Engineer: The target is RcsF from Aeromonadales: MKYLALLTALMLCSCSNFEVKTNLDPSNFTEYFKPSKVTEVTEEQLEKMPNRSLGIVSGLSCQIKDGDAIANEADARTEARLKAVDKGANAIKFGKCVRLENTPACKVSVTCYADALVVDEKSL

The starting nanobody is: QLQLVESGGGLVQAGGSLRLSCTASGSAAYMGWFRQGPGKEREFVAVITMSWGSTFYVDSVKGRFTISRDNAKNTLYLQMNSLKSEDTAVYYCAAFVTALSPEQYWGKGTRVTVSS

Predicted starting complex, target first:
Amino acid sequence: MKYLALLTALMLCSCSNFEVKTNLDPSNFTEYFKPSKVTEVTEEQLEKMPNRSLGIVSGLSCQIKDGDAIANEADARTEARLKAVDKGANAIKFGKCVRLENTPACKVSVTCYADALVVDEKSL
Amino acid sequence: QLQLVESGGGLVQAGGSLRLSCTASGSAAYMGWFRQGPGKEREFVAVITMSWGSTFYVDSVKGRFTISRDNAKNTLYLQMNSLKSEDTAVYYCAAFVTALSPEQYWGKGTRVTVSS
């Protein structure tokens, strides 16, 4: 009984990496950028709520060379969201994305634009 | 595979400063720092986009820690100022290739101990 509890405790200590693993689930990294800082809104929602623009922000996804991750709208929008947070926004309205090939910096680039906004928190 | 090697950890007195470095063997869209204190869960510290260098910090380090990068050296930095005992942790460099994939890469960590 005591030795079994001791062995179980040692296994639990080895599985205290469990605390690290479960609380560091790969998906948690992206959550720091998306759900808790800035709410995505549509043009239709904005027509129905008091709001103020803090200006247009943009983000870049850049594939520098073959073998690097493909440039994509999700990564470009993530950076635009970070810029909106930095401006003090609580909402963001995503606009167009532009894809270019063979720019000076990128084999493929995707730039996404967004309006960084302050909206009435009761409307969210 | 992306490999990450941290350095710069050590013992420092409260109020002091320390700079961590992380060298990457390849590119990623995001790089960041996480830490795990004694008996605690690993927690987010800071992230930077490798495209235009946009940053984000956990509230407890804002104004004290600065994340930066040097693309020519393929190196990520964390400048830690005004250190407190609660900053004592193993600091891990992390890289995320794209938001579209669950794959992430971690260094072995570098220990920071802040003494009172």

Analyst: All structures and binding outcomes here are computed predictions, not measurements.

Engineer: Numbering sequentially along each chain, is the binder mutation Trp52→Gly favourable?

Analyst: No, it is predicted to be strongly unfavourable. The tryptophan lies against the target's Ser58, Gly59 and Leu60 strand and helical Glu79. Glycine only grazes Leu60 and Glu79, the pose shifts, and binder Ser51 loses both its hydrogen bonds. The start remains the incumbent.

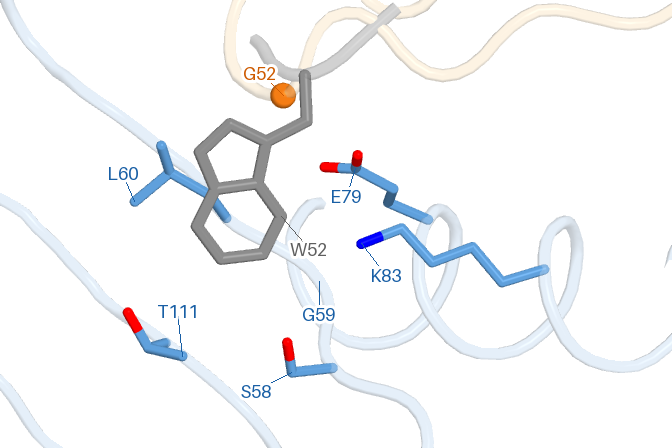
Trp52→Gly, with the old side chain gray, the new orange, and target residues including Leu60 and Glu79 blue. Only one of the repeated predictions is pictured each time, with dashes for its possible hydrogen bonds; the description keeps to bonds found in a majority of the models.

Engineer: What is the expected affinity change for Phe56→Ile?

Analyst: A large decrease. Phenylalanine rests on target Leu82 and Val85, whereas the isoleucine design has no reliable pose. Hydrophobicity alone seems insufficient here.

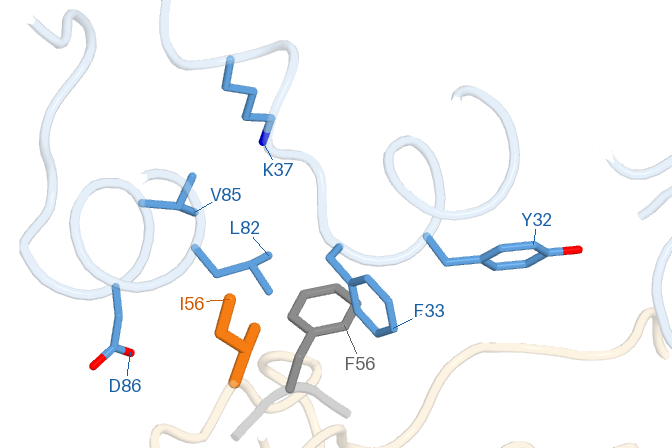
Phe56→Ile near target Leu82 and Val85.

Engineer: Quick check on Tyr30→Phe: gain, loss or wash?

Analyst: A predicted gain, making this the incumbent. The ring stays against target Asp75 and Thr78 but loses its hydrogen bond to Asp75 and its contact with Phe33. The pose shifts, and binder Ala99 meets target Ala74. Perhaps the hydroxyl costs more to bury than its bond repays.

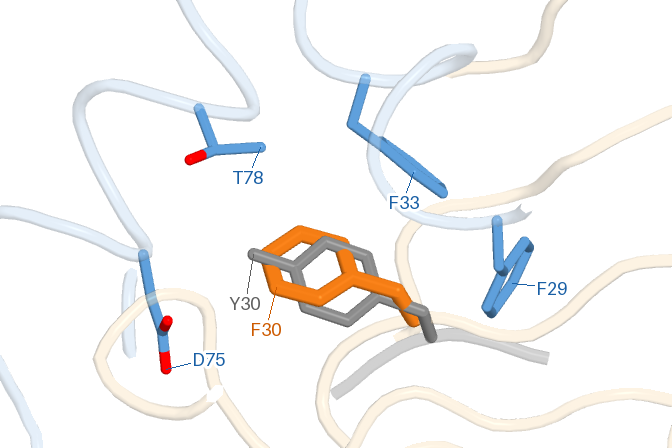
Tyr30→Phe beside target Phe33, Asp75 and Thr78.

Engineer: In which direction does Trp52→Tyr push binding?

Analyst: Downward, in the prediction. Tyrosine keeps target Gly59, Leu60 and Glu79 in a shifted pose but loses Ser58. The larger tryptophan probably covers this strand better, and it stays.

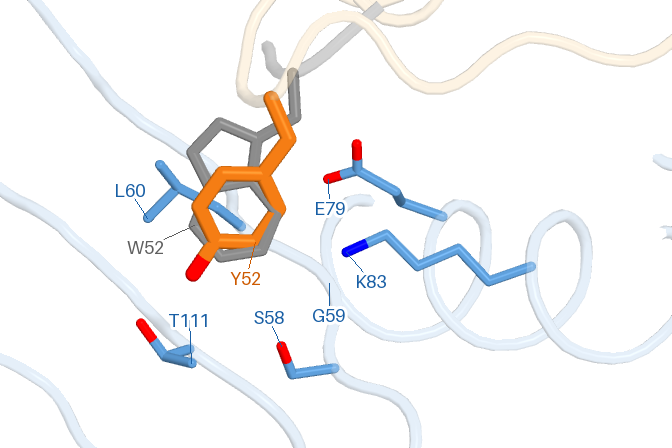
Trp52→Tyr with target Ser58, Gly59 and Leu60.

Engineer: Is Pro102→Ile a favourable change?

Analyst: It is predicted to be neutral. Proline brushes target Pro26, while isoleucine settles against Thr22 and Asn23 as the pose moves. The new contacts bring no net benefit, so proline stays.

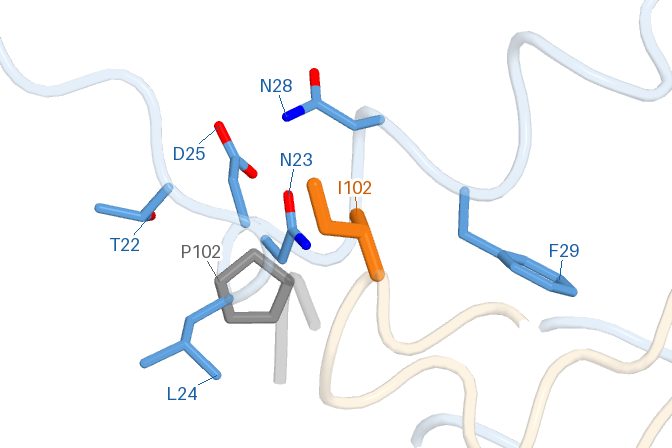
Pro102→Ile near target Thr22 and Asn23.

Engineer: How should affinity change with Ser51→Gly/Ser54→Asp/Ala99→Tyr?

Analyst: A large decrease is expected, with no dependable pose. In the incumbent, both serines hydrogen-bond to target Glu79, and the alanine fits against Ala74 and Asp75. Lost bonds, charge repulsion or crowding could each contribute, but this design cannot separate them.

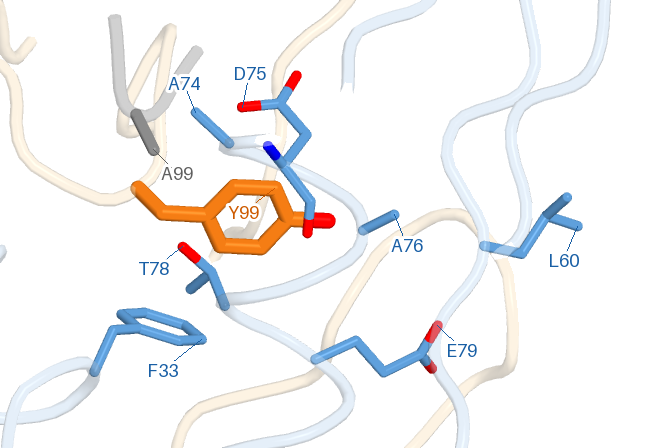
Ala99→Tyr overlaid on the earlier pose, near target Ala74 and Asp75.

Engineer: Met31→Val: gain, loss or wash?

Analyst: A predicted wash, so it is dropped. Methionine skims target Phe29, and valine makes no lasting contact. The shifted pose trades interactions: among them, binder Lys62 gains a salt bridge to target Asp86, while binder Ser27 loses its hydrogen bond to target Asp68.

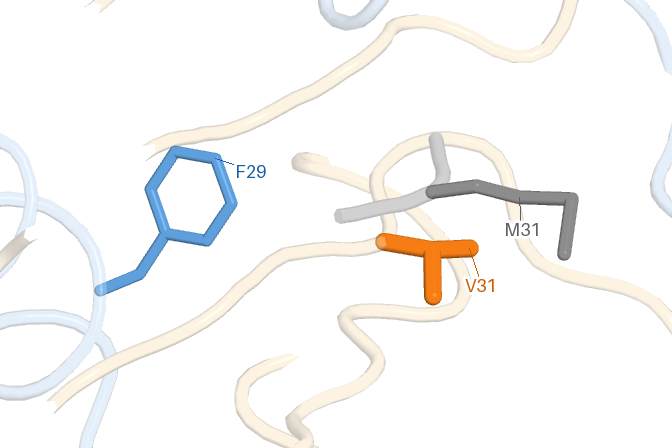
Met31→Val with target Phe29.

Engineer: Which way does Thr49→Asp/Ser51→Ile/Leu100→Ile push binding?

Analyst: Sharply downward, as modelled, leaving no credible pose. The incumbent's threonine and serine hydrogen-bond to target Glu79, and its leucine lies on target Asn72 and Ala74. Replacing two hydroxyl partners of the glutamate is a plausible cause, though no single mutation is isolated.

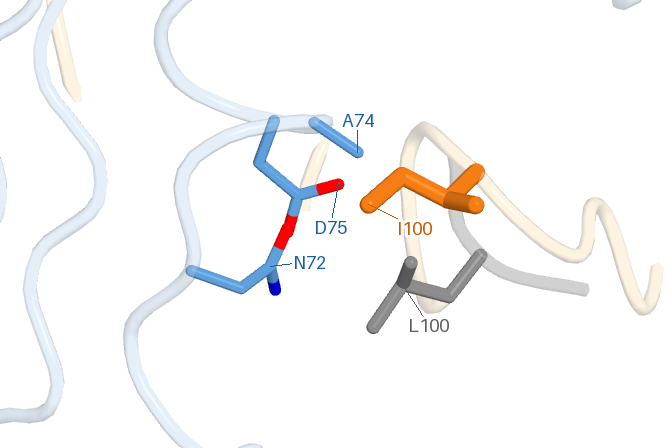
Leu100→Ile overlaid on the earlier pose, beside target Asn72 and Ala74.

Engineer: Does Ser27→Asn favour binding?

Analyst: The prediction is neutral. Asparagine keeps serine's hydrogen bond to Asp68 in a target loop and adds some packing there. Either polar side chain seems adequate, and serine remains.

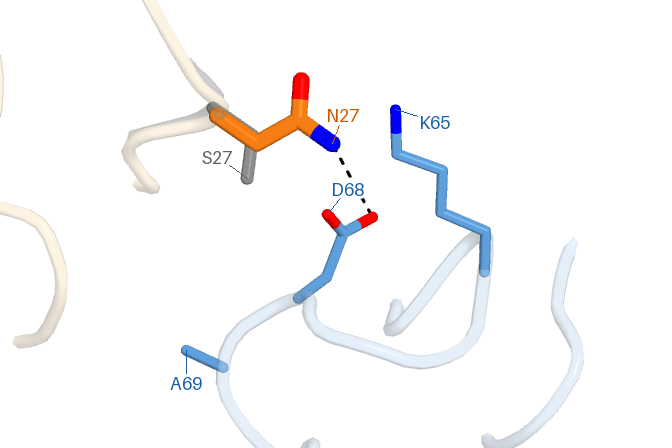
Ser27→Asn beside target Asp68.

Engineer: What affinity change is expected from Gln104→Ile?

Analyst: None to speak of. A hydrogen bond to the backbone of target Pro26 gives way to packing against Asn28 and Phe29. With other contacts gained and lost, the exchange apparently evens out, and the incumbent stands.

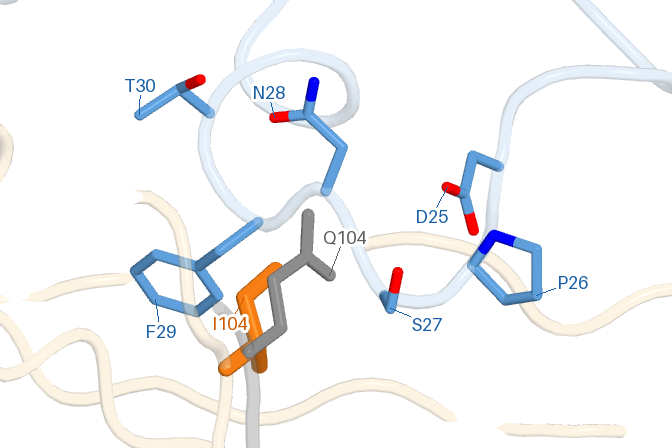
Gln104→Ile near target Pro26, Asn28 and Phe29.

Engineer: Is Val47→Leu/Ser101→Gly/Gln104→His a gain, loss or wash?

Analyst: A computed gain, and all three carry forward. Leucine keeps target Phe33 but loses Phe29, position 101 has no steady contact either way, and histidine gives up the bond to target Pro26 for light touches on Phe29 and Tyr32. In the shifted pose, binder Phe56 gains target Lys83 and Asp86, and binder Phe96 gains target Tyr32, while some other contacts lapse. No one mutation can take the credit.

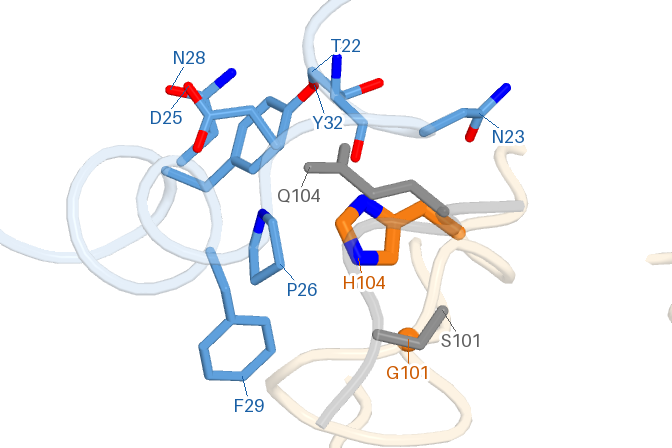
Gln104→His and Ser101→Gly with target Pro26, Phe29 and Tyr32.

Engineer: Where does Ser54→Lys send binding?

Analyst: Far downward, by prediction, with no trustworthy pose. Serine hydrogen-bonds to target Glu79. Lysine offers a complementary charge but is probably too long to take the hydroxyl's place.

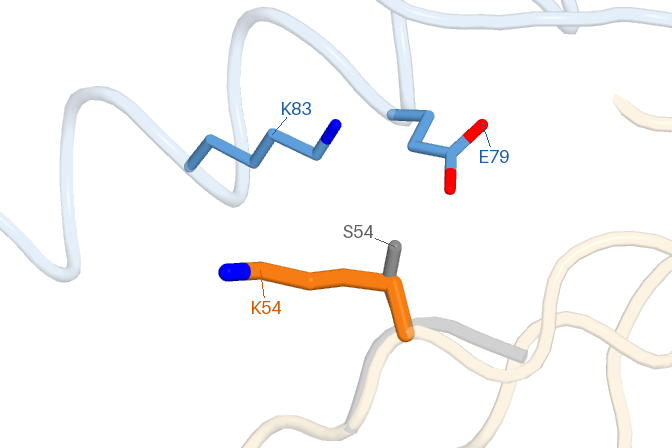
Ser54→Lys overlaid on the earlier pose, near target Glu79 and Lys83.

Engineer: Is Phe30→Ala favourable?

Analyst: No, the prediction is much worse, and the pose is uncertain. The ring spans target Phe29, Asp75 and Thr78, so a lone methyl group likely leaves a gap.

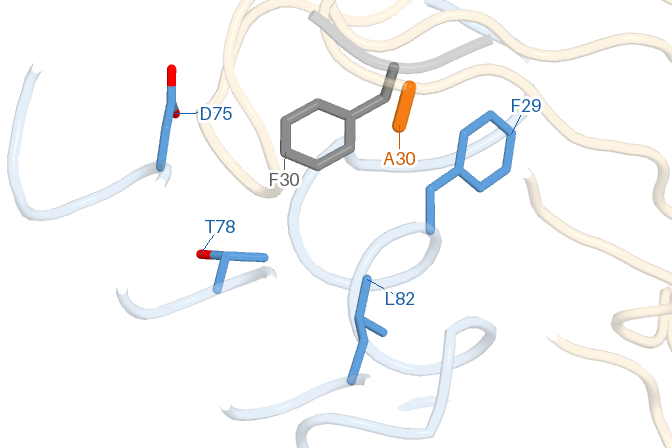
Phe30→Ala among target Phe29, Asp75 and Thr78.

Engineer: What should Pro102→Thr do to affinity?

Analyst: A large decrease is predicted, without a reliable pose. Proline has no steady target contact in this incumbent, so contacts do not explain it. Loop shape may matter, although isoleucine is tolerated here in an earlier design.

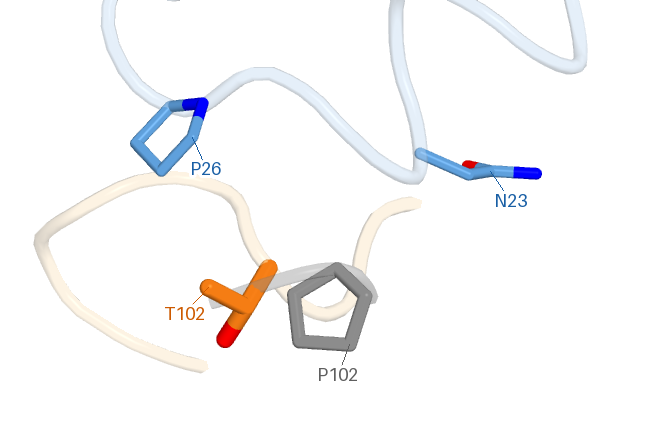
Pro102→Thr overlaid on the earlier pose, with target Asn23 and Pro26.

Engineer: Gain, loss or wash for Thr98→Val?

Analyst: A large predicted loss. Threonine only grazes target Ala69, Asn72 and Asp75, and valine still grazes the last two. Binder Phe34 also loses target Phe33, but these small differences hardly explain such a drop.

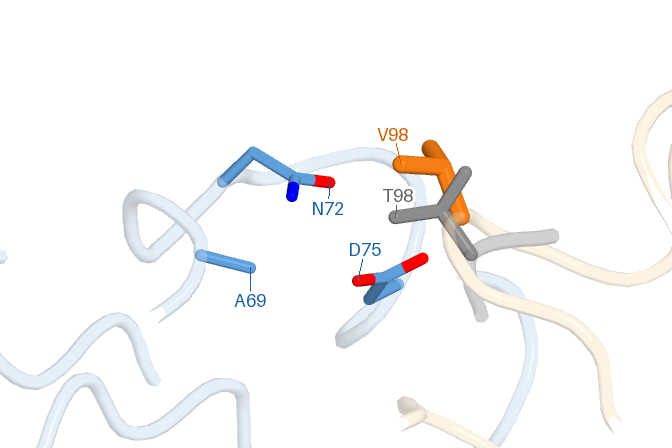
Thr98→Val near target Ala69, Asn72 and Asp75.

Engineer: In which direction does Phe30→Pro move binding?

Analyst: Steeply downward in the model, with no convincing pose. Proline presumably cannot replace the ring against target Phe29, Asp75 and Thr78, and may also distort the backbone.

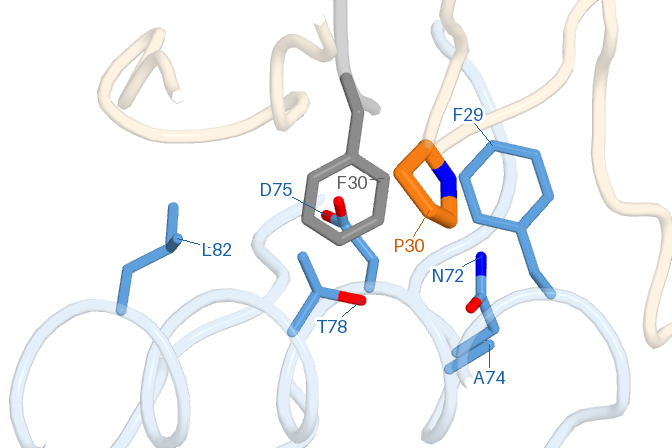
Phe30→Pro with target Phe29, Asp75 and Thr78.

Engineer: Is Phe30→Trp/Phe96→Met/Pro102→Tyr favourable?

Analyst: No, it is modelled as strongly unfavourable, with the pose unresolved. Both of these binder phenylalanines touch target Phe29 in the incumbent, and Phe96 also meets target Tyr32. Disturbed aromatic packing or the lost proline could be responsible.

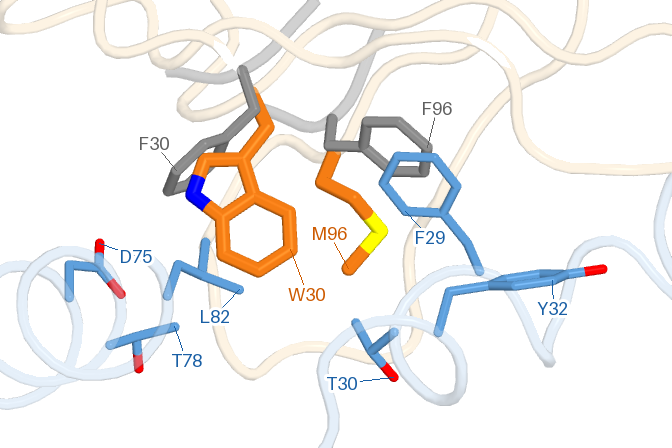
Phe30→Trp and Phe96→Met near target Phe29, Tyr32 and Thr78.

Engineer: What is the expected affinity change for Thr49→Asp alone?

Analyst: A large decrease, with no dependable pose. Threonine hydrogen-bonds to target Glu79, which aspartate would likely repel. This mutation could suffice to explain the earlier triple containing it, though that does not clear the other two.

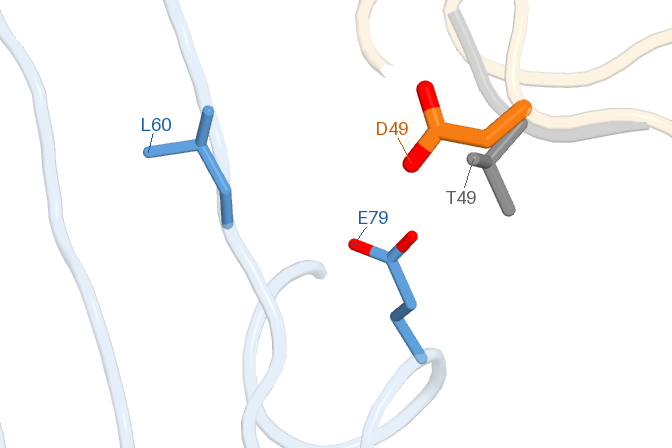
Thr49→Asp overlaid on the earlier pose, beside target Leu60 and Glu79.

Engineer: Thr98→Tyr: gain, loss or wash?

Analyst: A predicted gain, and it joins the incumbent. Where threonine scarcely reaches the target loop, tyrosine lies against its Ala69 and Ile70 and hydrogen-bonds to the Ile70 backbone. The extra reach probably helps. Binder Ala99 also gains a backbone hydrogen bond with target Phe29, binder Leu100 meets target Asn28, and binder His104 hydrogen-bonds to target Tyr32.

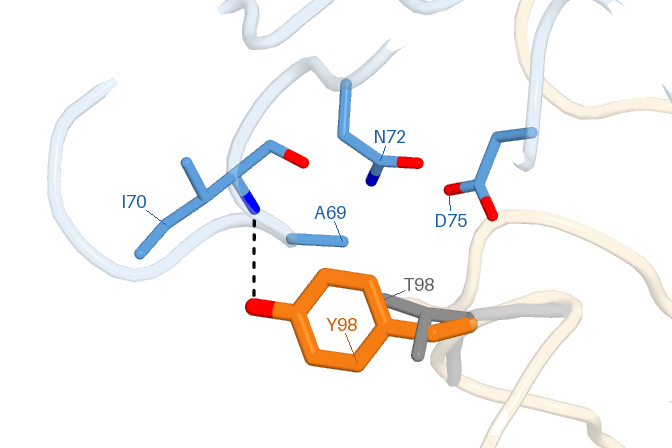
Thr98→Tyr beside target Ala69 and Ile70.

Engineer: Which design ranks highest overall?

Analyst: Tyr30→Phe/Val47→Leu/Thr98→Tyr/Ser101→Gly/Gln104→His, predicted to bind far better than the start, with a confidently modelled interface: QLQLVESGGGLVQAGGSLRLSCTASGSAAFMGWFRQGPGKEREFVALITMSWGSTFYVDSVKGRFTISRDNAKNTLYLQMNSLKSEDTAVYYCAAFVYALGPEHYWGKGTRVTVSS

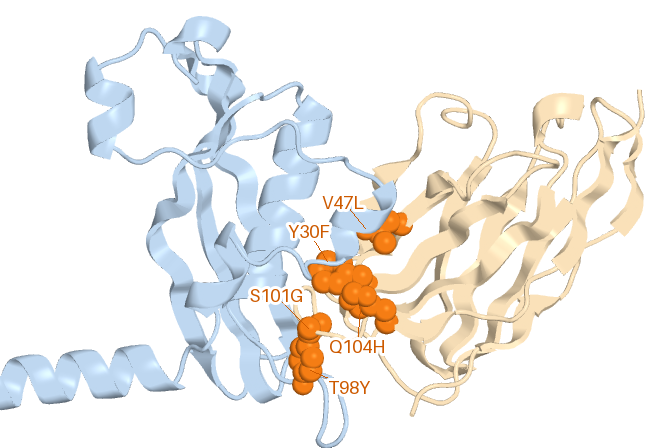
The final complex, with the target pale blue, the binder pale orange and side chains that differ from the start as orange spheres.

Engineer: What does this target want from a binder?

Analyst: The predictions favour small hydroxyl side chains around target Glu79, supplied by binder Thr49, Ser51 and Ser54. They also favour aromatics at four binder positions: Phe30 against target Phe29, Asp75 and Thr78; Trp52 across the target's Ser58 to Leu60 strand; Phe56 on the target helix at Leu82; and Tyr98 reaching target Ile70. Binder Phe34, Phe44, Leu47, Phe96, His104 and Trp106 cover the target's aromatic patch of Phe29, Tyr32 and Phe33, though their individual worth is not isolated.

Binder positions 27, 31 and 104 appear to tolerate the substitutions tried. The predictions argue against shrinking or removing the rings at 30, 52 and 56, and against aspartate at 49, lysine at 54, valine at 98 and threonine at 102.